Interviewer: This site on the DUF616 domain-containing protein from Paenibacillus alvei mixes exposed backbone, greasy side chains and charged loops. How does a binder satisfy all three? Here is the pair, with a 93-residue minibinder as the starting design.

Target: MVRESLREHPIAIFKHPFRDCIYKEAEEVARLKFDYAPVIEQQMEAYRKADYPQDNGLVASGLMVCSHQDPKVIQLMQQWRDEIEALSKRDQLSFNYVFWKNQEKYAVIEDDIFKHPCFQYRHHVLC

Starting binder: GRYRIENDLAEGRATVYDEDSDEELFALNFSRNYLRDFMRELTPDEEDVDVVNLPFTVRIDEDLVFRVFLEISLDDDDPFFRVRVEELDRDDQ

Modelled complex:
Amino acid sequence: MVRESLREHPIAIFKHPFRDCIYKEAEEVARLKFDYAPVIEQQMEAYRKADYPQDNGLVASGLMVCSHQDPKVIQLMQQWRDEIEALSKRDQLSFNYVFWKNQEKYAVIEDDIFKHPCFQYRHHVLC
Amino acid sequence: GRYRIENDLAEGRATVYDEDSDEELFALNFSRNYLRDFMRELTPDEEDVDVVNLPFTVRIDEDLVFRVFLEISLDDDDPFFRVRVEELDRDDQ
Repeated sequence: MVRESLREHPIAIFKHPFRDCIYKEAEEVARLKFDYAPVIEQQMEAYRKADYPQDNGLVASGLMVCSHQDPKVIQLMQQWRDEIEALSKRDQLSFNYVFWKNQEKYAVIEDDIFKHPCFQYRHHVLC
Repeated sequence: GRYRIENDLAEGRATVYDEDSDEELFALNFSRNYLRDFMRELTPDEEDVDVVNLPFTVRIDEDLVFRVFLEISLDDDDPFFRVRVEELDRDDQ
């Protein structure tokens, strides 16, 4: 398996542990009331009209790695910010769309620490 | 040592530089709000977590790989984060 790096891709980011589709994630965001459902629906309809595919990846966008001086990173992050400002504030709904629209790929961080309870929950209670 | 790290808690960012050349090697960007919500989603039956530890490996290029140790407070009354990095040789990758 070829190991992914920032040499080949503008950013490295974690894969979402449970879902791989922004449309399915949009349903969860609306169900959990993390954002306003009509805005989420507007966003997903726009992506369907642009022919964004089902099951085309989903990131866990709480942590990412990049080079801030890379012009490609600057461009992609500005487009992502624009999407968040115009549509849902739930940034992971637009991340994969922005990359797809620009024909860019991202590196996946190989560690799956979001699924491993010991790493995800090391907190002060027992220390 | 060989690496200098600049932390920006307000932006949720840490930038790692080569100490000698001052070249930016990479930057970490995180969202405490997203991580808090995500941890609650992962463990709905547990008490809220005050601090998360996120060790992971970042490949800058074929010959330059770092192990990152990121500790982030999710406590709004005591906000902080800490970053340490270790360069891996090829045998540790």

Designer: Any polar group it buries needs a partner to replace the water lost. All structures and binding effects here are computed estimates that only experiments could confirm. Each candidate is compared with the baseline, the best design so far.

Interviewer: Which way does binding move with L28K in the binder's third strand and F38S in its first helix?

Designer: Sharply downward, in the prediction. Binder L28 rests on target V65, and binder F38 on target P17 and F114. The candidate has no reliable modelled placement, so its contacts are unknown. Putting lysine's charge against valine may be costly, but the swaps aren't separated. The baseline stands.

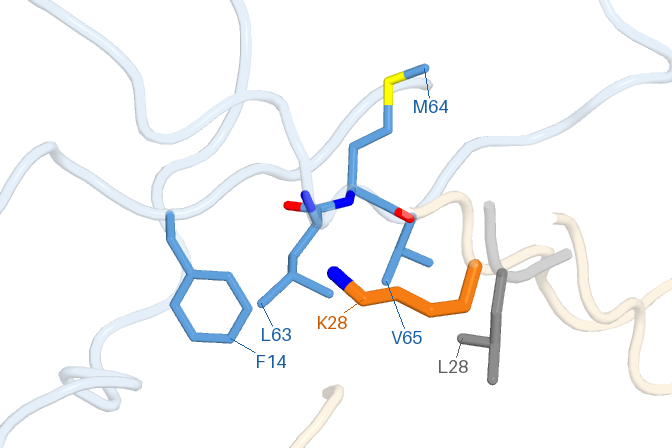
L28K near target L63, M64 and V65, with the old side chain gray, the new one orange and target residues blue. These views use one predicted model apiece and draw its polar contacts as dashes; only those that persist from model to model count as bonds in the text.

Interviewer: Would D37E and F38L, both in that helix, strengthen the grip?

Designer: No, predicted binding stays roughly where it was. Glutamate keeps aspartate's salt bridge to target R90, and leucine still covers target P17 and F114. Each preserves the old chemistry, and neither is adopted.

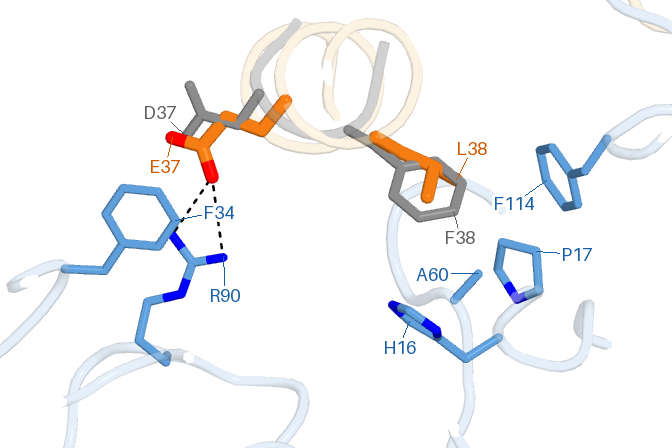
D37E and F38L with target P17, R90 and F114.

Interviewer: Are F26L in the third strand and Y34M in the helix worth keeping?

Designer: Not especially; computed binding barely changes. Leucine takes over phenylalanine's contact with target V65. Methionine still touches target R90 and Q92, but gives up tyrosine's hydrogen bond to Q92 and its packing along target A60, S61 and G62. That ring seems dispensable.

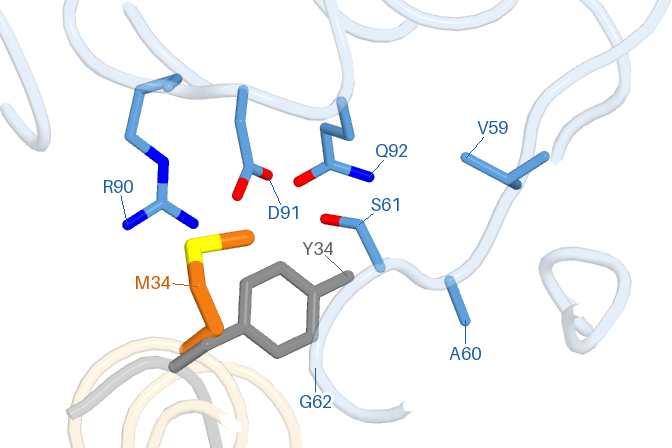
Y34M with target A60, S61, G62, R90 and Q92.

Interviewer: What direction do E24S in a loop and D61Q in the fourth strand take us?

Designer: Neither up nor down, by prediction. Binder E24 hydrogen-bonds to the backbone of target H68, and serine also bonds to that residue. Glutamine trades aspartate's salt bridge with target R7 for a hydrogen bond, so neither negative charge looks essential.

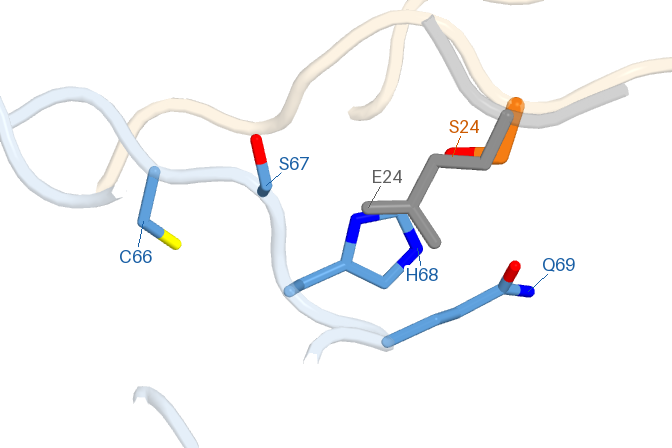
E24S beside target H68 and Q69.

Interviewer: Does the binder hold tighter with E24D and the third-strand swap F30L?

Designer: No, the modelled hold is much the same. Aspartate hydrogen-bonds to target Q69 as well as H68, and leucine replaces phenylalanine against target L63. Exposed hydrogen bonds compete with water, which may be why the addition brings little.

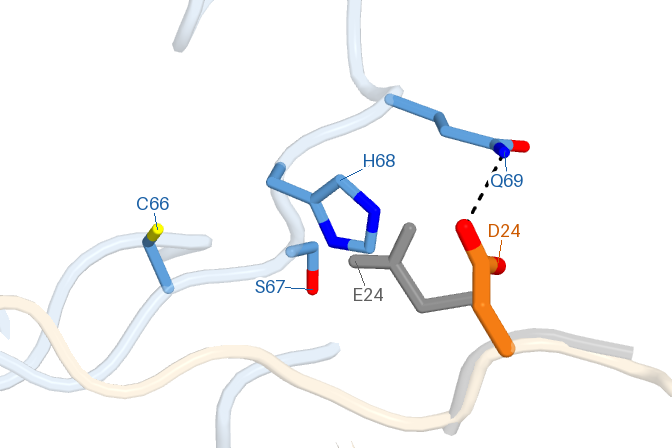
E24D with target H68 and Q69.

Interviewer: Would you keep Y34S and F38E, both in the helix?

Designer: Yes, predicted binding improves, and they enter the baseline. Serine gives up tyrosine's broad packing and hydrogen-bonds to target D91. Glutamate leaves phenylalanine's partners, target P17 and F114, to lie against target A60 and hydrogen-bond to the backbone of S61 and G62.

Backbone NH groups are good partners for a carboxylate. Tyrosine previously lay on that same stretch, so shrinking it plausibly makes room for glutamate. That cooperation is an inference, since neither swap appears alone.

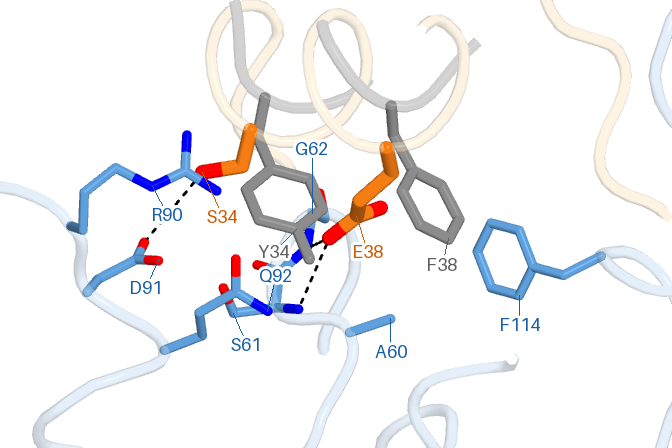
Y34S and F38E with target A60, S61, G62 and D91.

Interviewer: How does binding respond to L25K in the third strand and S31N in the loop after it?

Designer: It's predicted to stay level. Neither leucine nor lysine at binder position 25 makes lasting contact with the target. Position 31 bonds to target G62 backbone to backbone, which asparagine does just as serine did.

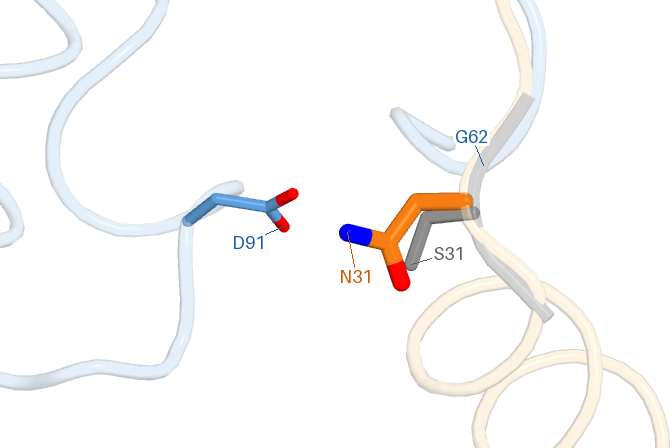
S31N with target G62 and D91.

Interviewer: Would D37Q in the helix and I60Y in the fourth strand tighten the grip?

Designer: Yes, the predicted grip strengthens, and both join the baseline. Glutamine keeps aspartate's packing on target F34 and R90, with a hydrogen bond replacing the salt bridge to R90. Binder E38 now forms a salt bridge with that arginine, so removing a neighbouring acid may help it settle.

Tyrosine retains isoleucine's backbone bond to target R7 and adds packing and another hydrogen bond there. Aromatic rings suit arginine's flat, charged end. Either swap, or both, could account for the gain.

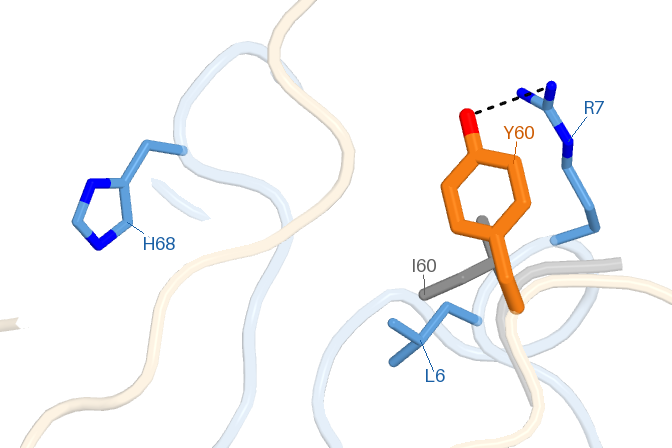
I60Y with target L6, R7 and H68.

Interviewer: Do E24V in the loop and A27V in the third strand earn a place?

Designer: Not really; expected binding hardly moves. Binder E24 only grazes target H68 and Q69 in this baseline, and valine makes no regular contact. At position 27, valine loses alanine's packing on H68 but keeps the backbone pairing with target C66, probably the more important interaction.

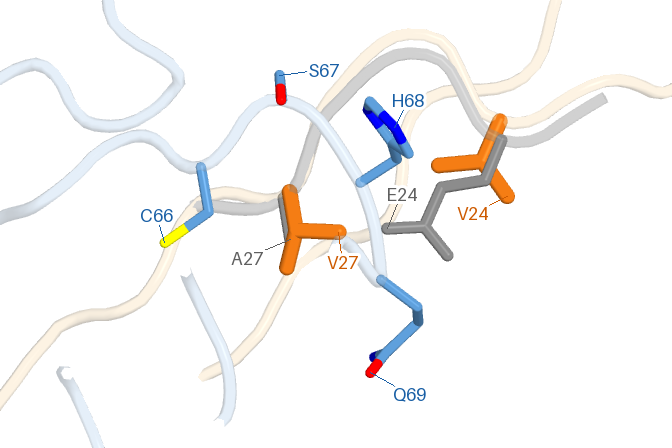
E24V and A27V with target C66, H68 and Q69.

Interviewer: Up or down for R13E in the second strand and L42F in the helix?

Designer: No clear shift is predicted. Glutamate touches target H68 as arginine did, adding a hydrogen bond. Leucine contacts target F114, while phenylalanine also reaches target H16, P17, F18, A60 and I113. The ring fits, and the contacts don't explain why wider coverage brings no benefit.

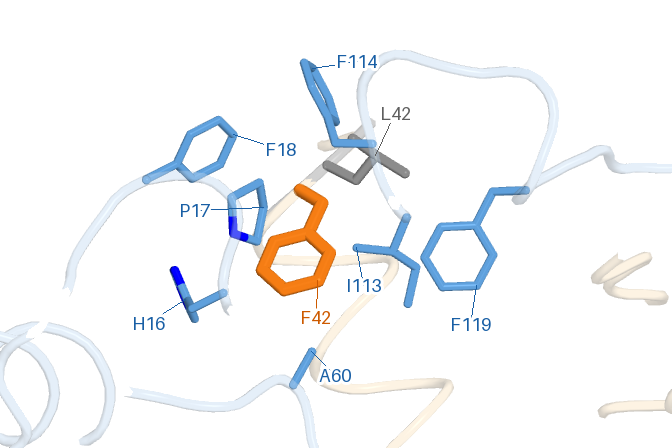
L42F among target H16, P17, F18, A60, I113 and F114.

Interviewer: Is the hold stronger with M39Q in the helix and P55N in the fourth strand?

Designer: No, it's computed to be similar. Methionine only skims target F119, whereas glutamine lies against F119 and Y121. Proline brushes target D111 and I113, and asparagine brushes D111 and P117. Binder F30 meanwhile loses target L63, so gains and losses may cancel.

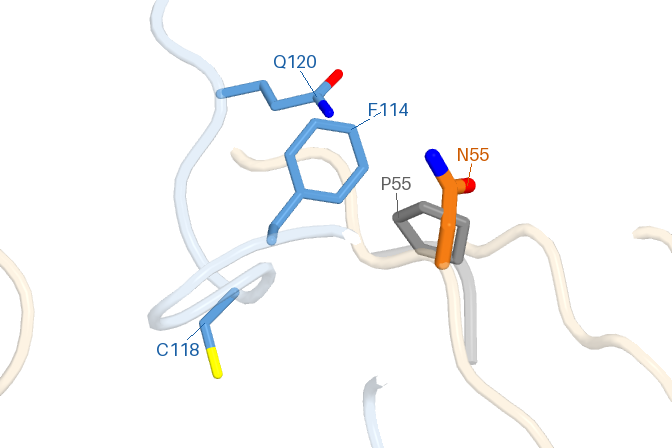
P55N near target F114, C118 and Q120.

Interviewer: Is there a case for adopting E46G in a loop and V51E in the fourth strand?

Designer: Little, as predicted binding is essentially unchanged. Binder position 46 has no persistent contact either way. Valine at 51 grazes target F119, and glutamate grazes target Y121, presumably leaving its charge in water.

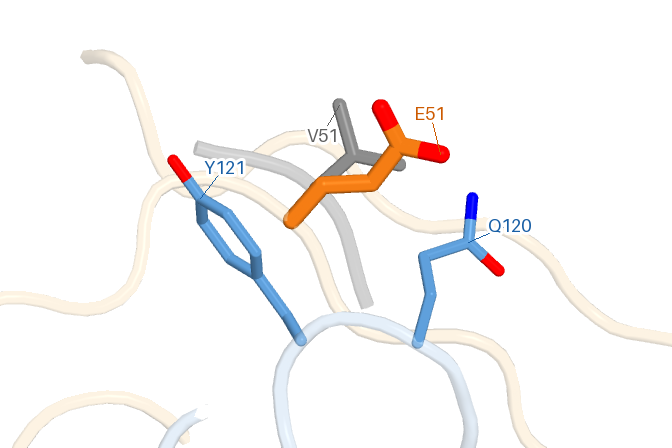
V51E near target Q120 and Y121.

Interviewer: Where does binding go with E24F in the loop and V52E in the fourth strand?

Designer: Downward, in the prediction, so the baseline stays. Phenylalanine settles against target S67, H68 and Q69, where glutamate hardly reached. But binder V52 packs against target F119, and its replacement loses that contact. Since position 24 tolerates several other side chains, I suspect the charge replacing a greasy contact at 52, though the pair doesn't prove it.

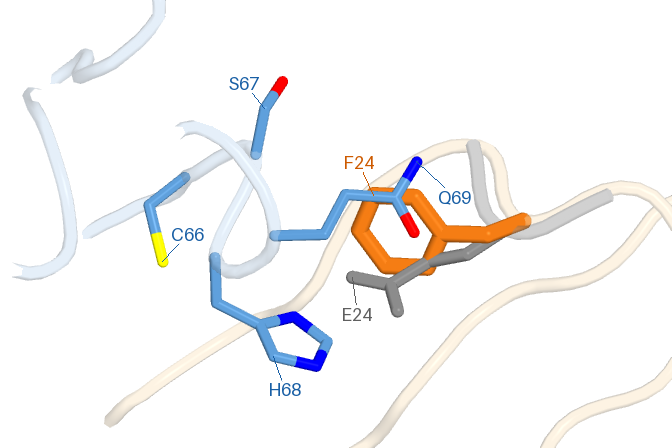
E24F with target S67, H68 and Q69.

Interviewer: Would E38D in the helix and D61H in the fourth strand improve the grip?

Designer: No, the modelled grip is about equal. The shorter acid still touches target A60, bonds to the S61 and G62 backbone, and pairs with R90. The carboxylate seems to matter more than its reach. Histidine leans on target R7 as aspartate did.

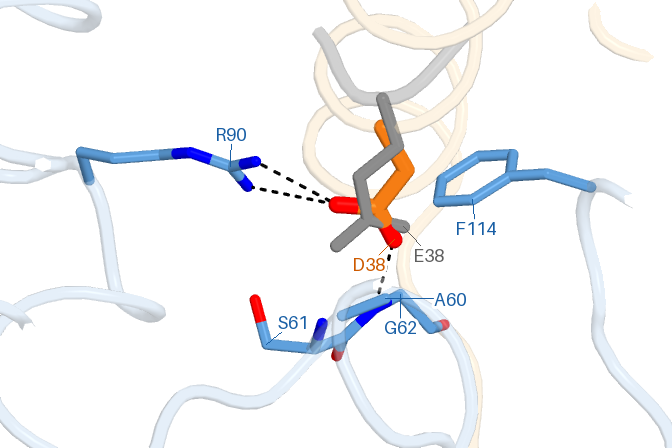
E38D with target A60, S61, G62 and R90.

Interviewer: Should we keep T57H and D61N, both in the fourth strand?

Designer: They offer no real predicted advantage. Histidine preserves threonine's backbone hydrogen bond to target D111 and adds one from its side chain, while asparagine stays against target R7. Binder Y60 loses its backbone pairing with R7, possibly offsetting the addition.

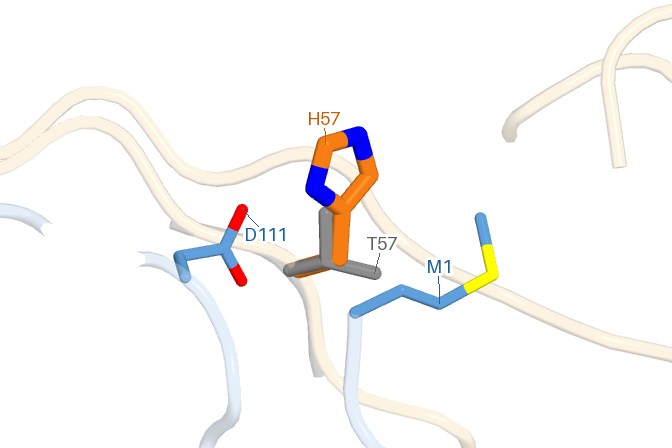
T57H with target M1 and D111.

Interviewer: What's the direction for D48E in a loop and V51L in the fourth strand?

Designer: Flat, as computed. Binder D48 has a salt bridge with target R122, which the longer glutamate loses. Leucine goes beyond valine's glancing touch on target F119, packing on target Q120 and pairing with its backbone. One contact may simply compensate for the other.

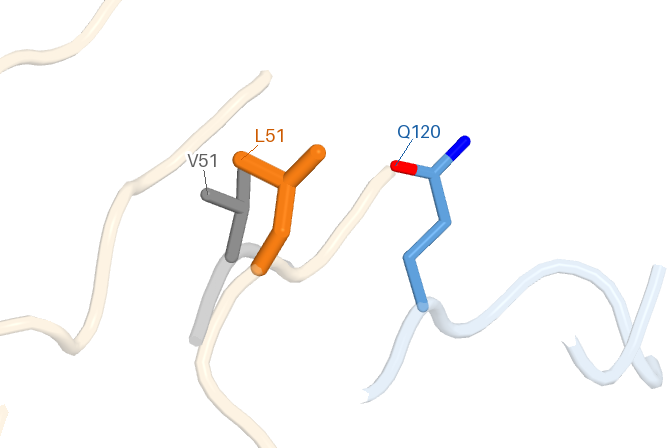
V51L beside target Q120.

Interviewer: Does V51L strengthen binding when paired with Y60F, in the same strand?

Designer: No, predicted binding holds steady. This time leucine has no stable contact, so its bond to target Q120 looks unreliable. Phenylalanine loses tyrosine's side-chain hydrogen bond to target R7 but keeps the packing and backbone pairing, and also pairs with target L6. The hydroxyl appears optional.

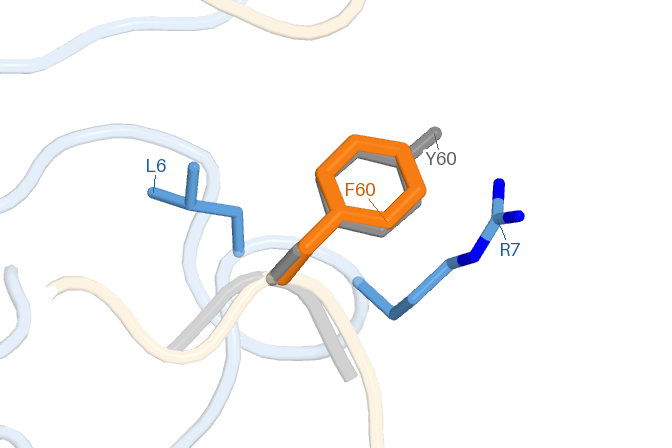
Y60F with target L6 and R7.

Interviewer: Are S31N in the loop and D50Q in the fourth strand worth adopting together?

Designer: Not particularly; the binding estimate scarcely differs. Asparagine again preserves the backbone bond to target G62. Aspartate at 50 only brushes target R122 and H123, and glutamine lies against R122, apparently too peripheral a contact to matter much.

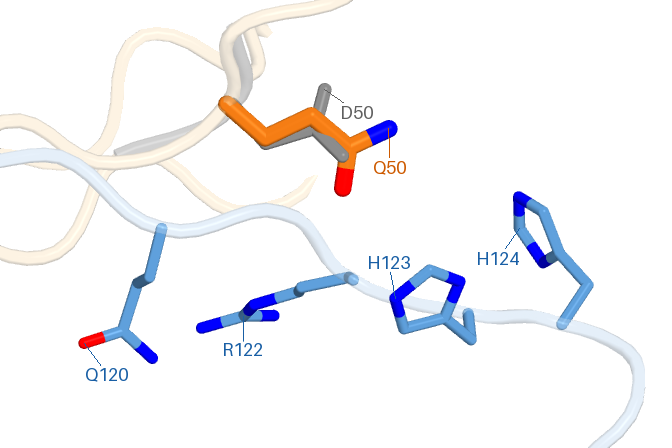
D50Q with target R122 and H123.

Interviewer: Which design comes out best overall?

Designer: The one carrying Y34S, D37Q, F38E and I60Y. It has a confidently modelled interface and is predicted to bind better than the start.

Final binder: GRYRIENDLAEGRATVYDEDSDEELFALNFSRNSLRQEMRELTPDEEDVDVVNLPFTVRYDEDLVFRVFLEISLDDDDPFFRVRVEELDRDDQ

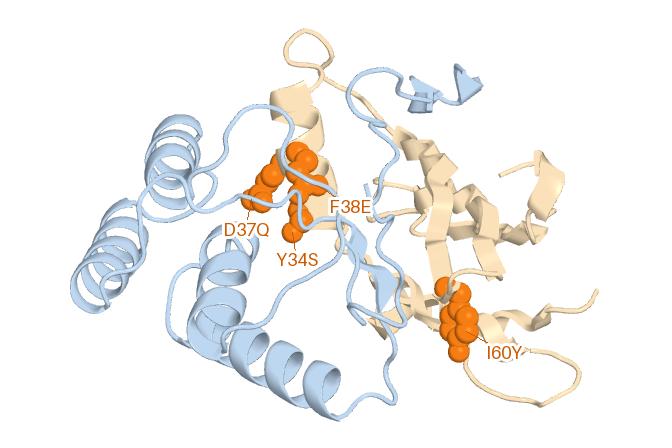
The whole final complex, with the target pale blue, the binder pale orange and side chains that differ from the start as orange spheres.

Interviewer: So what does this target want from a binder?

Designer: The predictions favor backbone pairing flanked by greasy side chains. Binder positions 27, 29 and 31 pair with target C66, M64 and G62, and positions 59 and 60 with target L6 and R7. Binder F26, L28, F30, L54, F56, V58 and L70 cover the patch around target L63 and V65, with leucine tolerated at 26 and 30. Binder L42 and V52 supply nonpolar contacts to target F114 and F119.

In the helix, they favor a small polar residue at 34 for target D91, together with an acid at 38 for the target's S61 and G62 backbone and R90. They also favor glutamine at 37 combined with an aromatic ring at 60 against target R7.

They argue against charges at binder positions 28 and 52, though each warning rests on a paired swap. Extra contacts at the edges, around target H68 or R122, bring little predicted benefit.